User: What surface of the target, the chaperone NapD from Telmatospirillum, does this nanobody cover?

Expert: The site is made almost entirely of beta strands, with hydrophobic side chains lying beside charged and polar ones. All structures and binding effects here are computed predictions, not experimental findings.

User: The target sequence is: MSPKGPTSVRIGKFVEEEHRRWRDEGANLCGVLVLADPDRAQGVGAALAAMPGIEVHRIEDDGRLIVTIEDTDEEWAGQILTRLPTVEGVLATSLVYHHCE

The starting nanobody, numbered sequentially rather than by an antibody scheme, is: QVQLVESGGGVVQAGGSLRLSCAASGSNFIVLEMAWYRQAPGNVRRLVAAINVFDGSINYEDSVRGRFTISRDNAENTVSLQMNSLKPEDTAIYYCNVIYLDFGKRTMDLSWGQGTQVTVSS

Structure prediction before any mutation:
Amino acid sequence: MSPKGPTSVRIGKFVEEEHRRWRDEGANLCGVLVLADPDRAQGVGAALAAMPGIEVHRIEDDGRLIVTIEDTDEEWAGQILTRLPTVEGVLATSLVYHHCE
Amino acid sequence: QVQLVESGGGVVQAGGSLRLSCAASGSNFIVLEMAWYRQAPGNVRRLVAAINVFDGSINYEDSVRGRFTISRDNAENTVSLQMNSLKPEDTAIYYCNVIYLDFGKRTMDLSWGQGTQVTVSS
């Protein structure tokens, strides 16, 4: 399923739309690029990996982290995505993939 | 594994142009982002330009905005960087970078090209 994400829609609006669909459309998988200060990237990686639904796939020397977010029993992936900017050391997030079964 | 092949580097006079190209190949993958980075001697590798394949958005480093253009072939996993109005400070090794979804491993990963030298003389 090539991109279902809205063009030019901010992450907040995207998450709101996916929240409304969560119960009817099934499991969500989001691919997210997280930018952190390079000095903090390992700590950010550890913090993200501790969040339910998040798997850290790669941490780059330049501060990029490549993560996936899946639904949990308590939250759908989009809700989790909205909390990423609140993690200490996260400078920016970018949704690079979304799939819903 | 996604493998990247870069081309188009070389030596050019200030004010000149070069076009870099990078092709991604492999099996069981989907490209999520394609980018060019560069590394000058004694410095860290820095982003030059990136295309988010999901929404088509493009990001440029400030120093190249208006001079460089990144583009992607929709039918192929190829990214190009058109570099115009080149300056001596653009001298660097340019690396292609791809973020991709690996269906075989069910992971997200990235690959770097080998790099291509760009040298701009005064």

Hypothetically, would E33M with N97I make it better or worse at binding?

Expert: Worse, by prediction. Binder Glu33 in CDR1 and Asn97 in CDR3 both become hydrophobic. Neither the start nor the mutant has a reliable docking arrangement, so contacts cannot explain the drop. The start remains the baseline, meaning the best design so far.

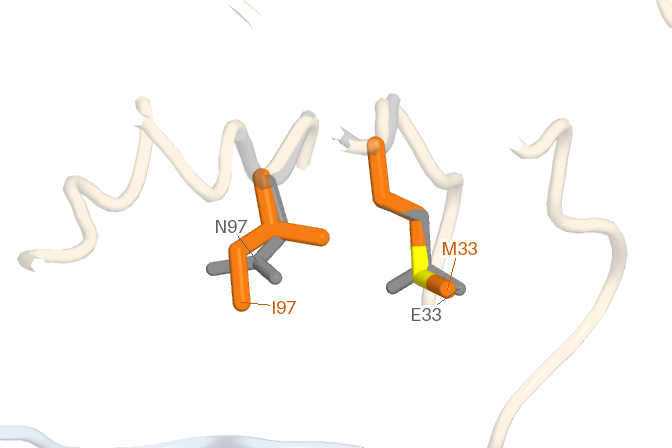
E33M and N97I, with no target residue near enough to draw; close-ups show old side chains gray, new ones orange and target residues blue. Only one of the repeated predictions is pictured each time, with dashes for its possible hydrogen bonds; the text follows the consensus of the predictions, so the two can differ.

User: Is F54R likely to strengthen binding?

Expert: Yes, likely. The binder now docks convincingly, with Arg54 in CDR2 hydrogen bonding to the backbone of target Leu95 and resting against Leu95, Val96 and Tyr97. Arginine offers both a long stem for packing and hydrogen bond donors that phenylalanine's ring lacks, which may anchor the loop. This becomes the baseline.

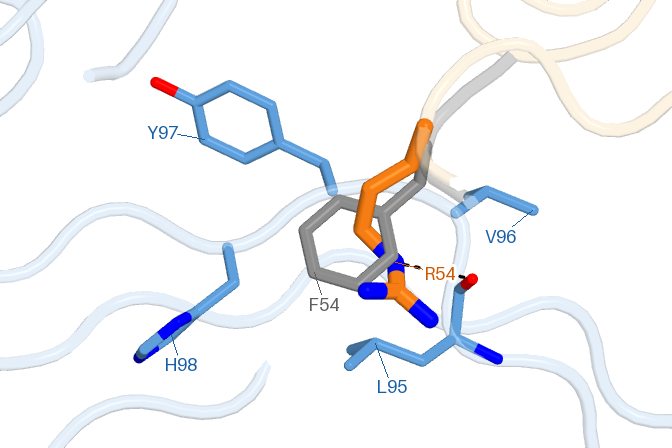
F54R beside target Leu95, Val96, Tyr97 and His98.

User: Is binding preserved in the I99R mutant?

Expert: No, it is predicted to fall sharply. Ile99 in CDR3 sits against target Leu33 and Ile66, and with arginine the model cannot place the binder reliably. A charge is probably costly on this hydrophobic patch.

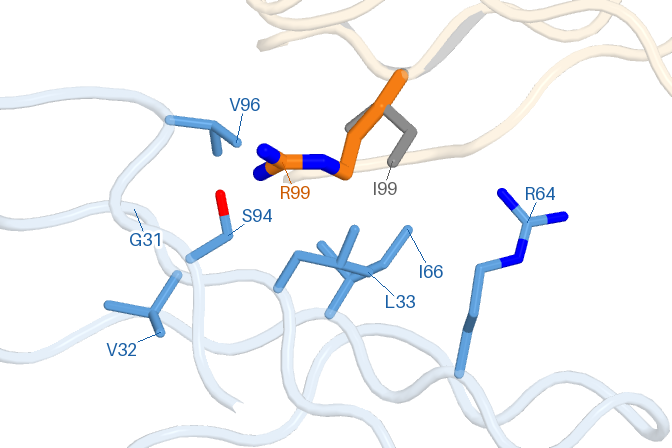
I99R overlaid on the baseline pose, near target Leu33, Arg64 and Ile66.

User: Would I30S, R54G and M108L together make binding worse or better?

Expert: Much worse in the model, with no dependable pose. In the baseline, Ile30 in CDR1 touches target Pro3 and Tyr97, Arg54 holds target Leu95, and Met108 in CDR3 lies across target Gly31, His57, Ile66 and Thr68, its backbone bonding to His57. Three contact points change at once, so none can be singled out.

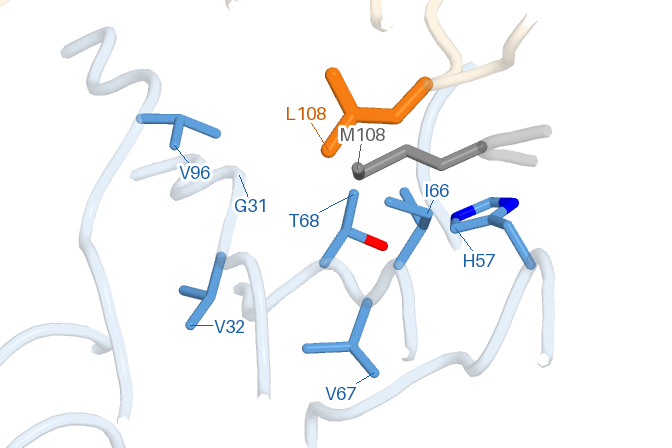
M108L among target Gly31, His57, Ile66 and Thr68.

User: Is N97M likely to strengthen binding?

Expert: No, it probably weakens it greatly. Binder Asn97 hydrogen bonds to target Arg64, and the mutant has no trustworthy pose. Methionine's thioether is a poor stand-in for an amide oxygen, so a polar partner for that arginine seems important.

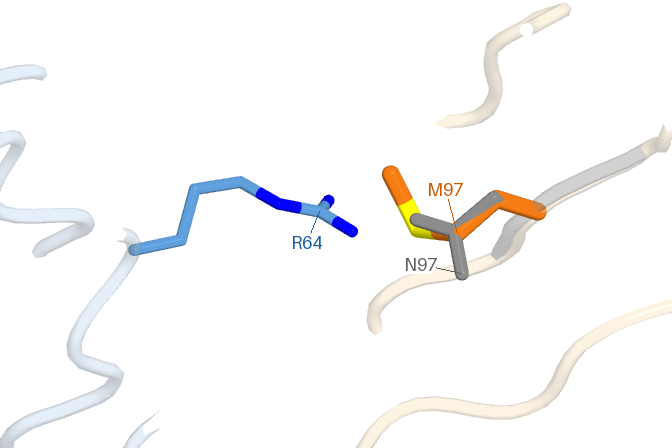
N97M overlaid on the baseline pose, beside target Arg64.

User: Does binding survive F103M, M108T and L110D in CDR3?

Expert: No, the predicted loss is large, and the docking becomes uncertain. Binder Phe103 only grazes target Trp22, but Met108 packs broadly and Leu110 lies against target Arg58, Glu60 and Ile66. Shorter, polar side chains could strip away that packing, and aspartate might repel Glu60, though the effects are not separated.

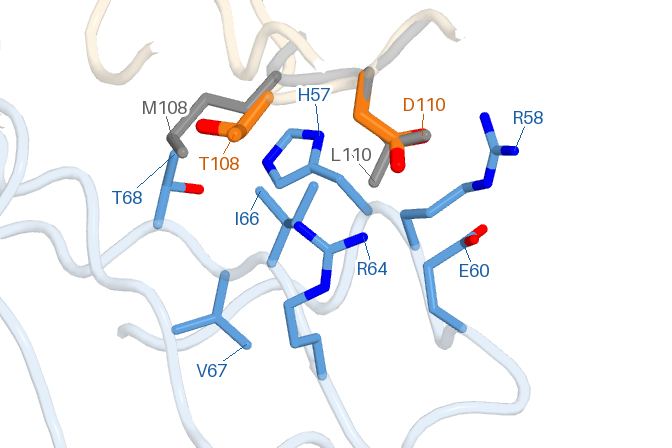
M108T and L110D overlaid on the baseline pose, near target His57, Arg58, Glu60 and Ile66.

User: Hypothetically, would I30R make the binder worse or better?

Expert: Far better, by prediction, and it becomes the baseline. Ile30 contacts target Pro3 and Tyr97, whereas Arg30 merely brushes Tyr97. Elsewhere, the backbone of binder Leu110 gains a hydrogen bond to target Arg58. The interface may settle differently, but the local contacts don't explain so large a gain.

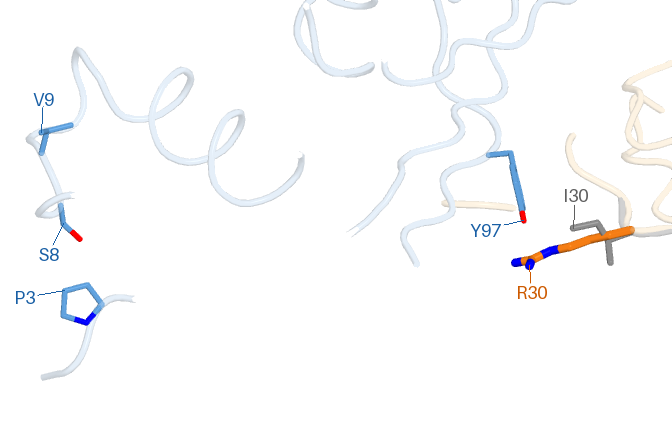
I30R with target Pro3, Ser8, Val9 and Tyr97.

User: Is D102Y likely to strengthen binding?

Expert: No, it probably weakens it greatly. Neither aspartate nor tyrosine at this CDR3 position holds a lasting target contact, yet the binder shifts and its Leu110 loses the backbone bond to target Arg58. The effect may be indirect, through the loop's shape in this baseline.

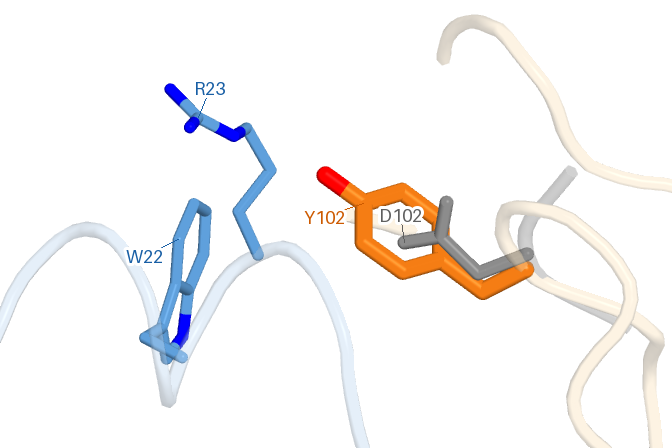
D102Y near target Trp22 and Arg23, with the old binder overlaid on the new pose.

User: Is binding preserved if R54F restores the phenylalanine?

Expert: No, the model has it reduced. Binder Phe54 still covers target Leu95, Val96 and Tyr97 and even reaches His98, but the hydrogen bond to the Leu95 backbone is gone. Extra packing apparently does not make up for it, so Arg54 stays.

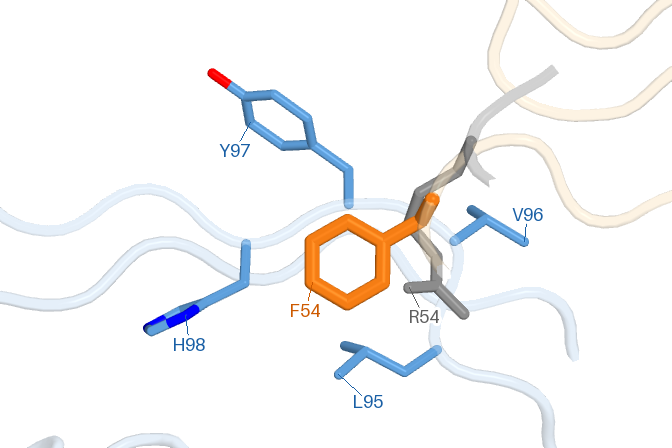
R54F against target Leu95, Val96, Tyr97 and His98.

User: Would D109F make binding worse or better?

Expert: Much worse, as modelled. Asp109 in CDR3 forms a salt bridge with target Arg58. An uncharged ring cannot supply that pairing, which plausibly explains why the mutant finds no convincing pose.

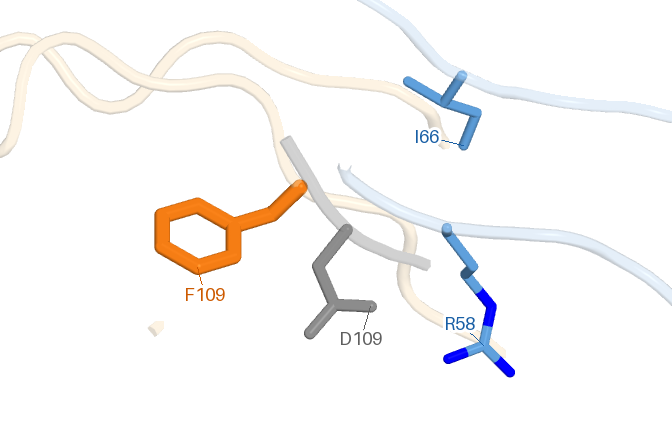
D109F near target Arg58 and Ile66.

User: Is L110W likely to strengthen binding?

Expert: No, a steep drop is expected. Binder Leu110 fits against target Arg58, Glu60 and Ile66 while its backbone bonds to Arg58. With tryptophan the placement becomes unreliable, perhaps because the bulky indole crowds a spot suited to leucine.

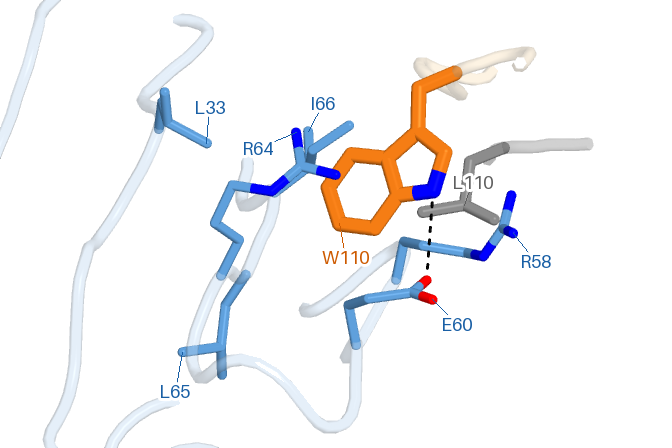
L110W among target Leu33, Arg58, Glu60, Arg64 and Ile66.

User: Is binding preserved with L101M and R106K?

Expert: Preserved and improved, in the prediction, so both CDR3 substitutions enter the baseline. Met101 leans on target Tyr97 as leucine does, and Lys106, like arginine, only skims target His57. Both are conservative, and the unchanged contacts reveal neither the cause nor which one helps.

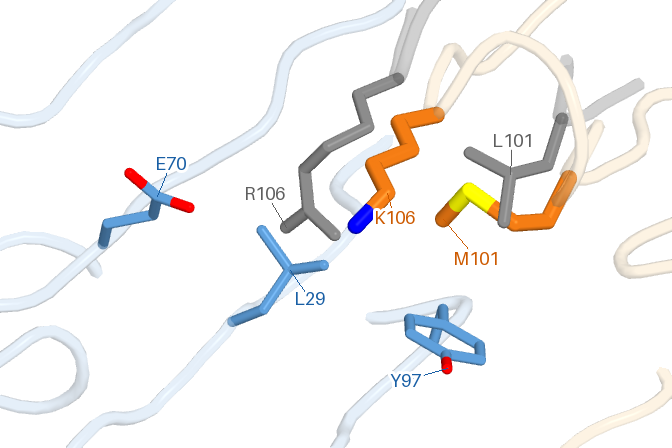
L101M and R106K with target Leu29, Glu70 and Tyr97.

User: Hypothetically, would L32F make the binder worse or better?

Expert: Far worse, by prediction. Leucine and phenylalanine at this CDR1 position both meet target Val96 and Tyr97, so the contacts give no clear reason. The larger, flat ring may simply fit less well.

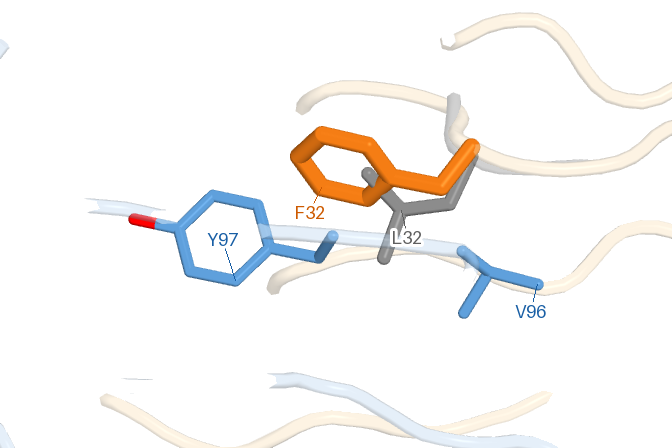
L32F beside target Val96 and Tyr97, with the old binder overlaid on the new pose.

User: Is R54G on its own likely to strengthen binding?

Expert: No, it probably weakens it greatly. Glycine gives up both the bond to target Leu95 and the packing along Leu95 to Tyr97. Binder Asn52 also loses its hydrogen bond to target Ser94, and binder Met108 its packing on target His57, suggesting that Arg54 steadies more than its own corner.

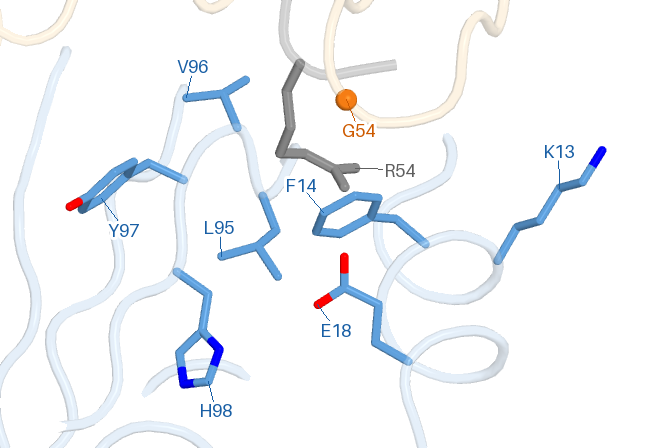
R54G near target Leu95, Val96, Tyr97 and His98.

User: Is binding preserved in the M101T mutant?

Expert: No, computed binding drops sharply. Threonine hardly reaches target Tyr97, and binder Met108 loses both its packing and its backbone bond with target His57. Binder Lys106 gains contact with target Leu29 and a salt bridge to Glu70, evidently too little compensation. Position 101 seems to need a longer hydrophobic side chain.

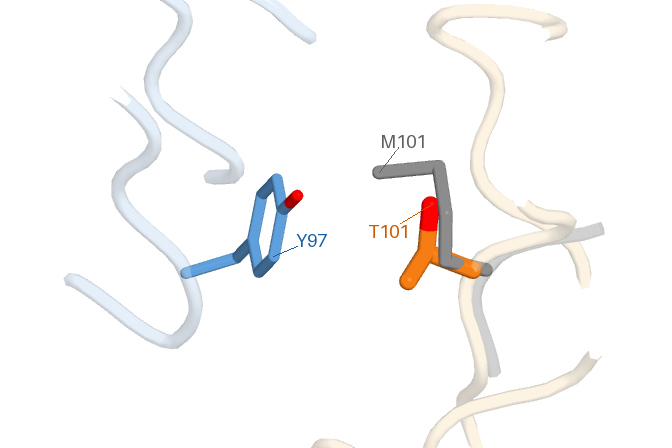
M101T beside target Tyr97.

User: Would L32I make binding worse or better?

Expert: Much worse in the model. Binder Leu32 nestles against target Val96 and Tyr97, while its isomer leaves the docking unresolved. Isoleucine branches closer to the backbone, so with phenylalanine also faring poorly, shape appears to matter beyond hydrophobicity.

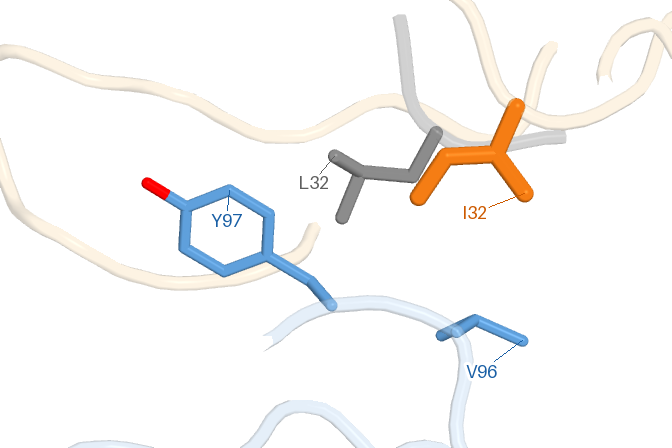
L32I beside target Val96 and Tyr97.

User: Are L32A, N97Y and D109S together likely to strengthen binding?

Expert: No, they probably weaken it severely, and no reliable pose emerges. They replace the binder side chains that pack on target Val96 and Tyr97, hydrogen bond to Arg64 and pair with Arg58, respectively. Each position is sensitive to other single substitutions, but the blame here cannot be divided.

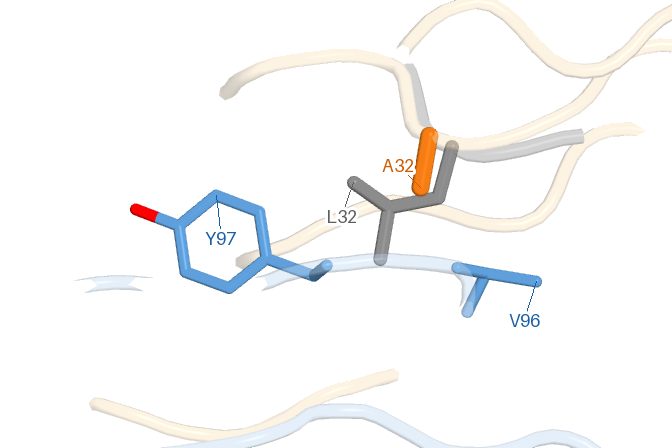
L32A near target Val96 and Tyr97.

User: Is binding preserved with N52I, D102Y and K105S?

Expert: Preserved and improved, by prediction, making this the baseline. In CDR2, Asn52 hydrogen bonds to target Ser94 and the Leu95 backbone, while Ile52 packs on Val96 instead. Binder positions 102 and 105 have no persistent target contact before or after, but binder Met101 and Lys106 both gain packing on target Leu29. The added hydrophobic contact may help, though no single substitution can take credit. D102Y alone is strongly unfavorable in an earlier baseline, so its effect may depend on context.

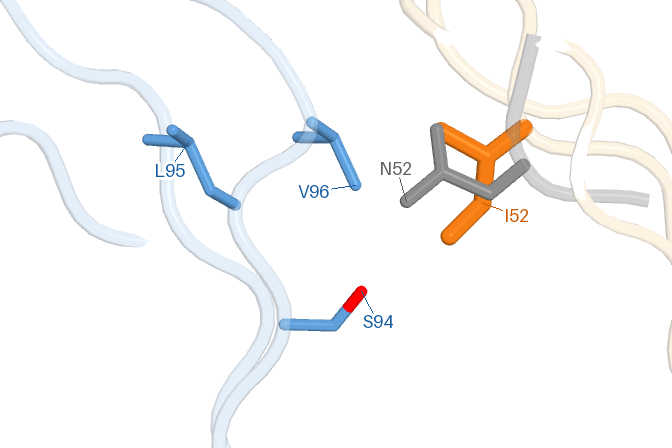
N52I beside target Ser94, Leu95 and Val96.

User: Which design comes out best overall?

Expert: That one, with a confidently modelled interface and far better predicted binding than the start. It carries I30R, N52I, F54R, L101M, D102Y, K105S and R106K: QVQLVESGGGVVQAGGSLRLSCAASGSNFRVLEMAWYRQAPGNVRRLVAAIIVRDGSINYEDSVRGRFTISRDNAENTVSLQMNSLKPEDTAIYYCNVIYMYFGSKTMDLSWGQGTQVTVSS

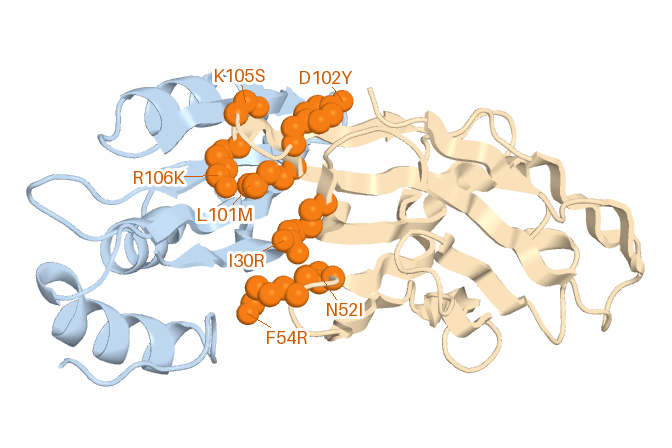
The final complex, with the target pale blue, the binder pale orange and side chains that differ from the start as orange spheres.

User: What does this target want from a binder?

Expert: The predictions favor well-fitted hydrophobic packing with specific polar partners. Along target Leu95 to Tyr97, they favor binder Arg54 to bond with the backbone, Leu32 for its shape, and methionine or leucine at 101. Arg30 is strongly favored for unclear reasons, and Ile52 is supported only in combination.

Around target Leu33 and Ile66, they favor hydrophobic Ile99 and Leu110, alongside Met108, which is never substituted alone. Target Arg58 pairs with binder Asp109, and target Arg64 with binder Asn97. The untested framework residues Tyr37 and Trp112 add hydrogen bonds to target Arg64 and Glu60, respectively.

The predictions argue against charge at binder position 99, large rings at 32 or 110, isoleucine at 32, short side chains at 54 or 101, and hydrophobic replacements for Asn97 or Asp109.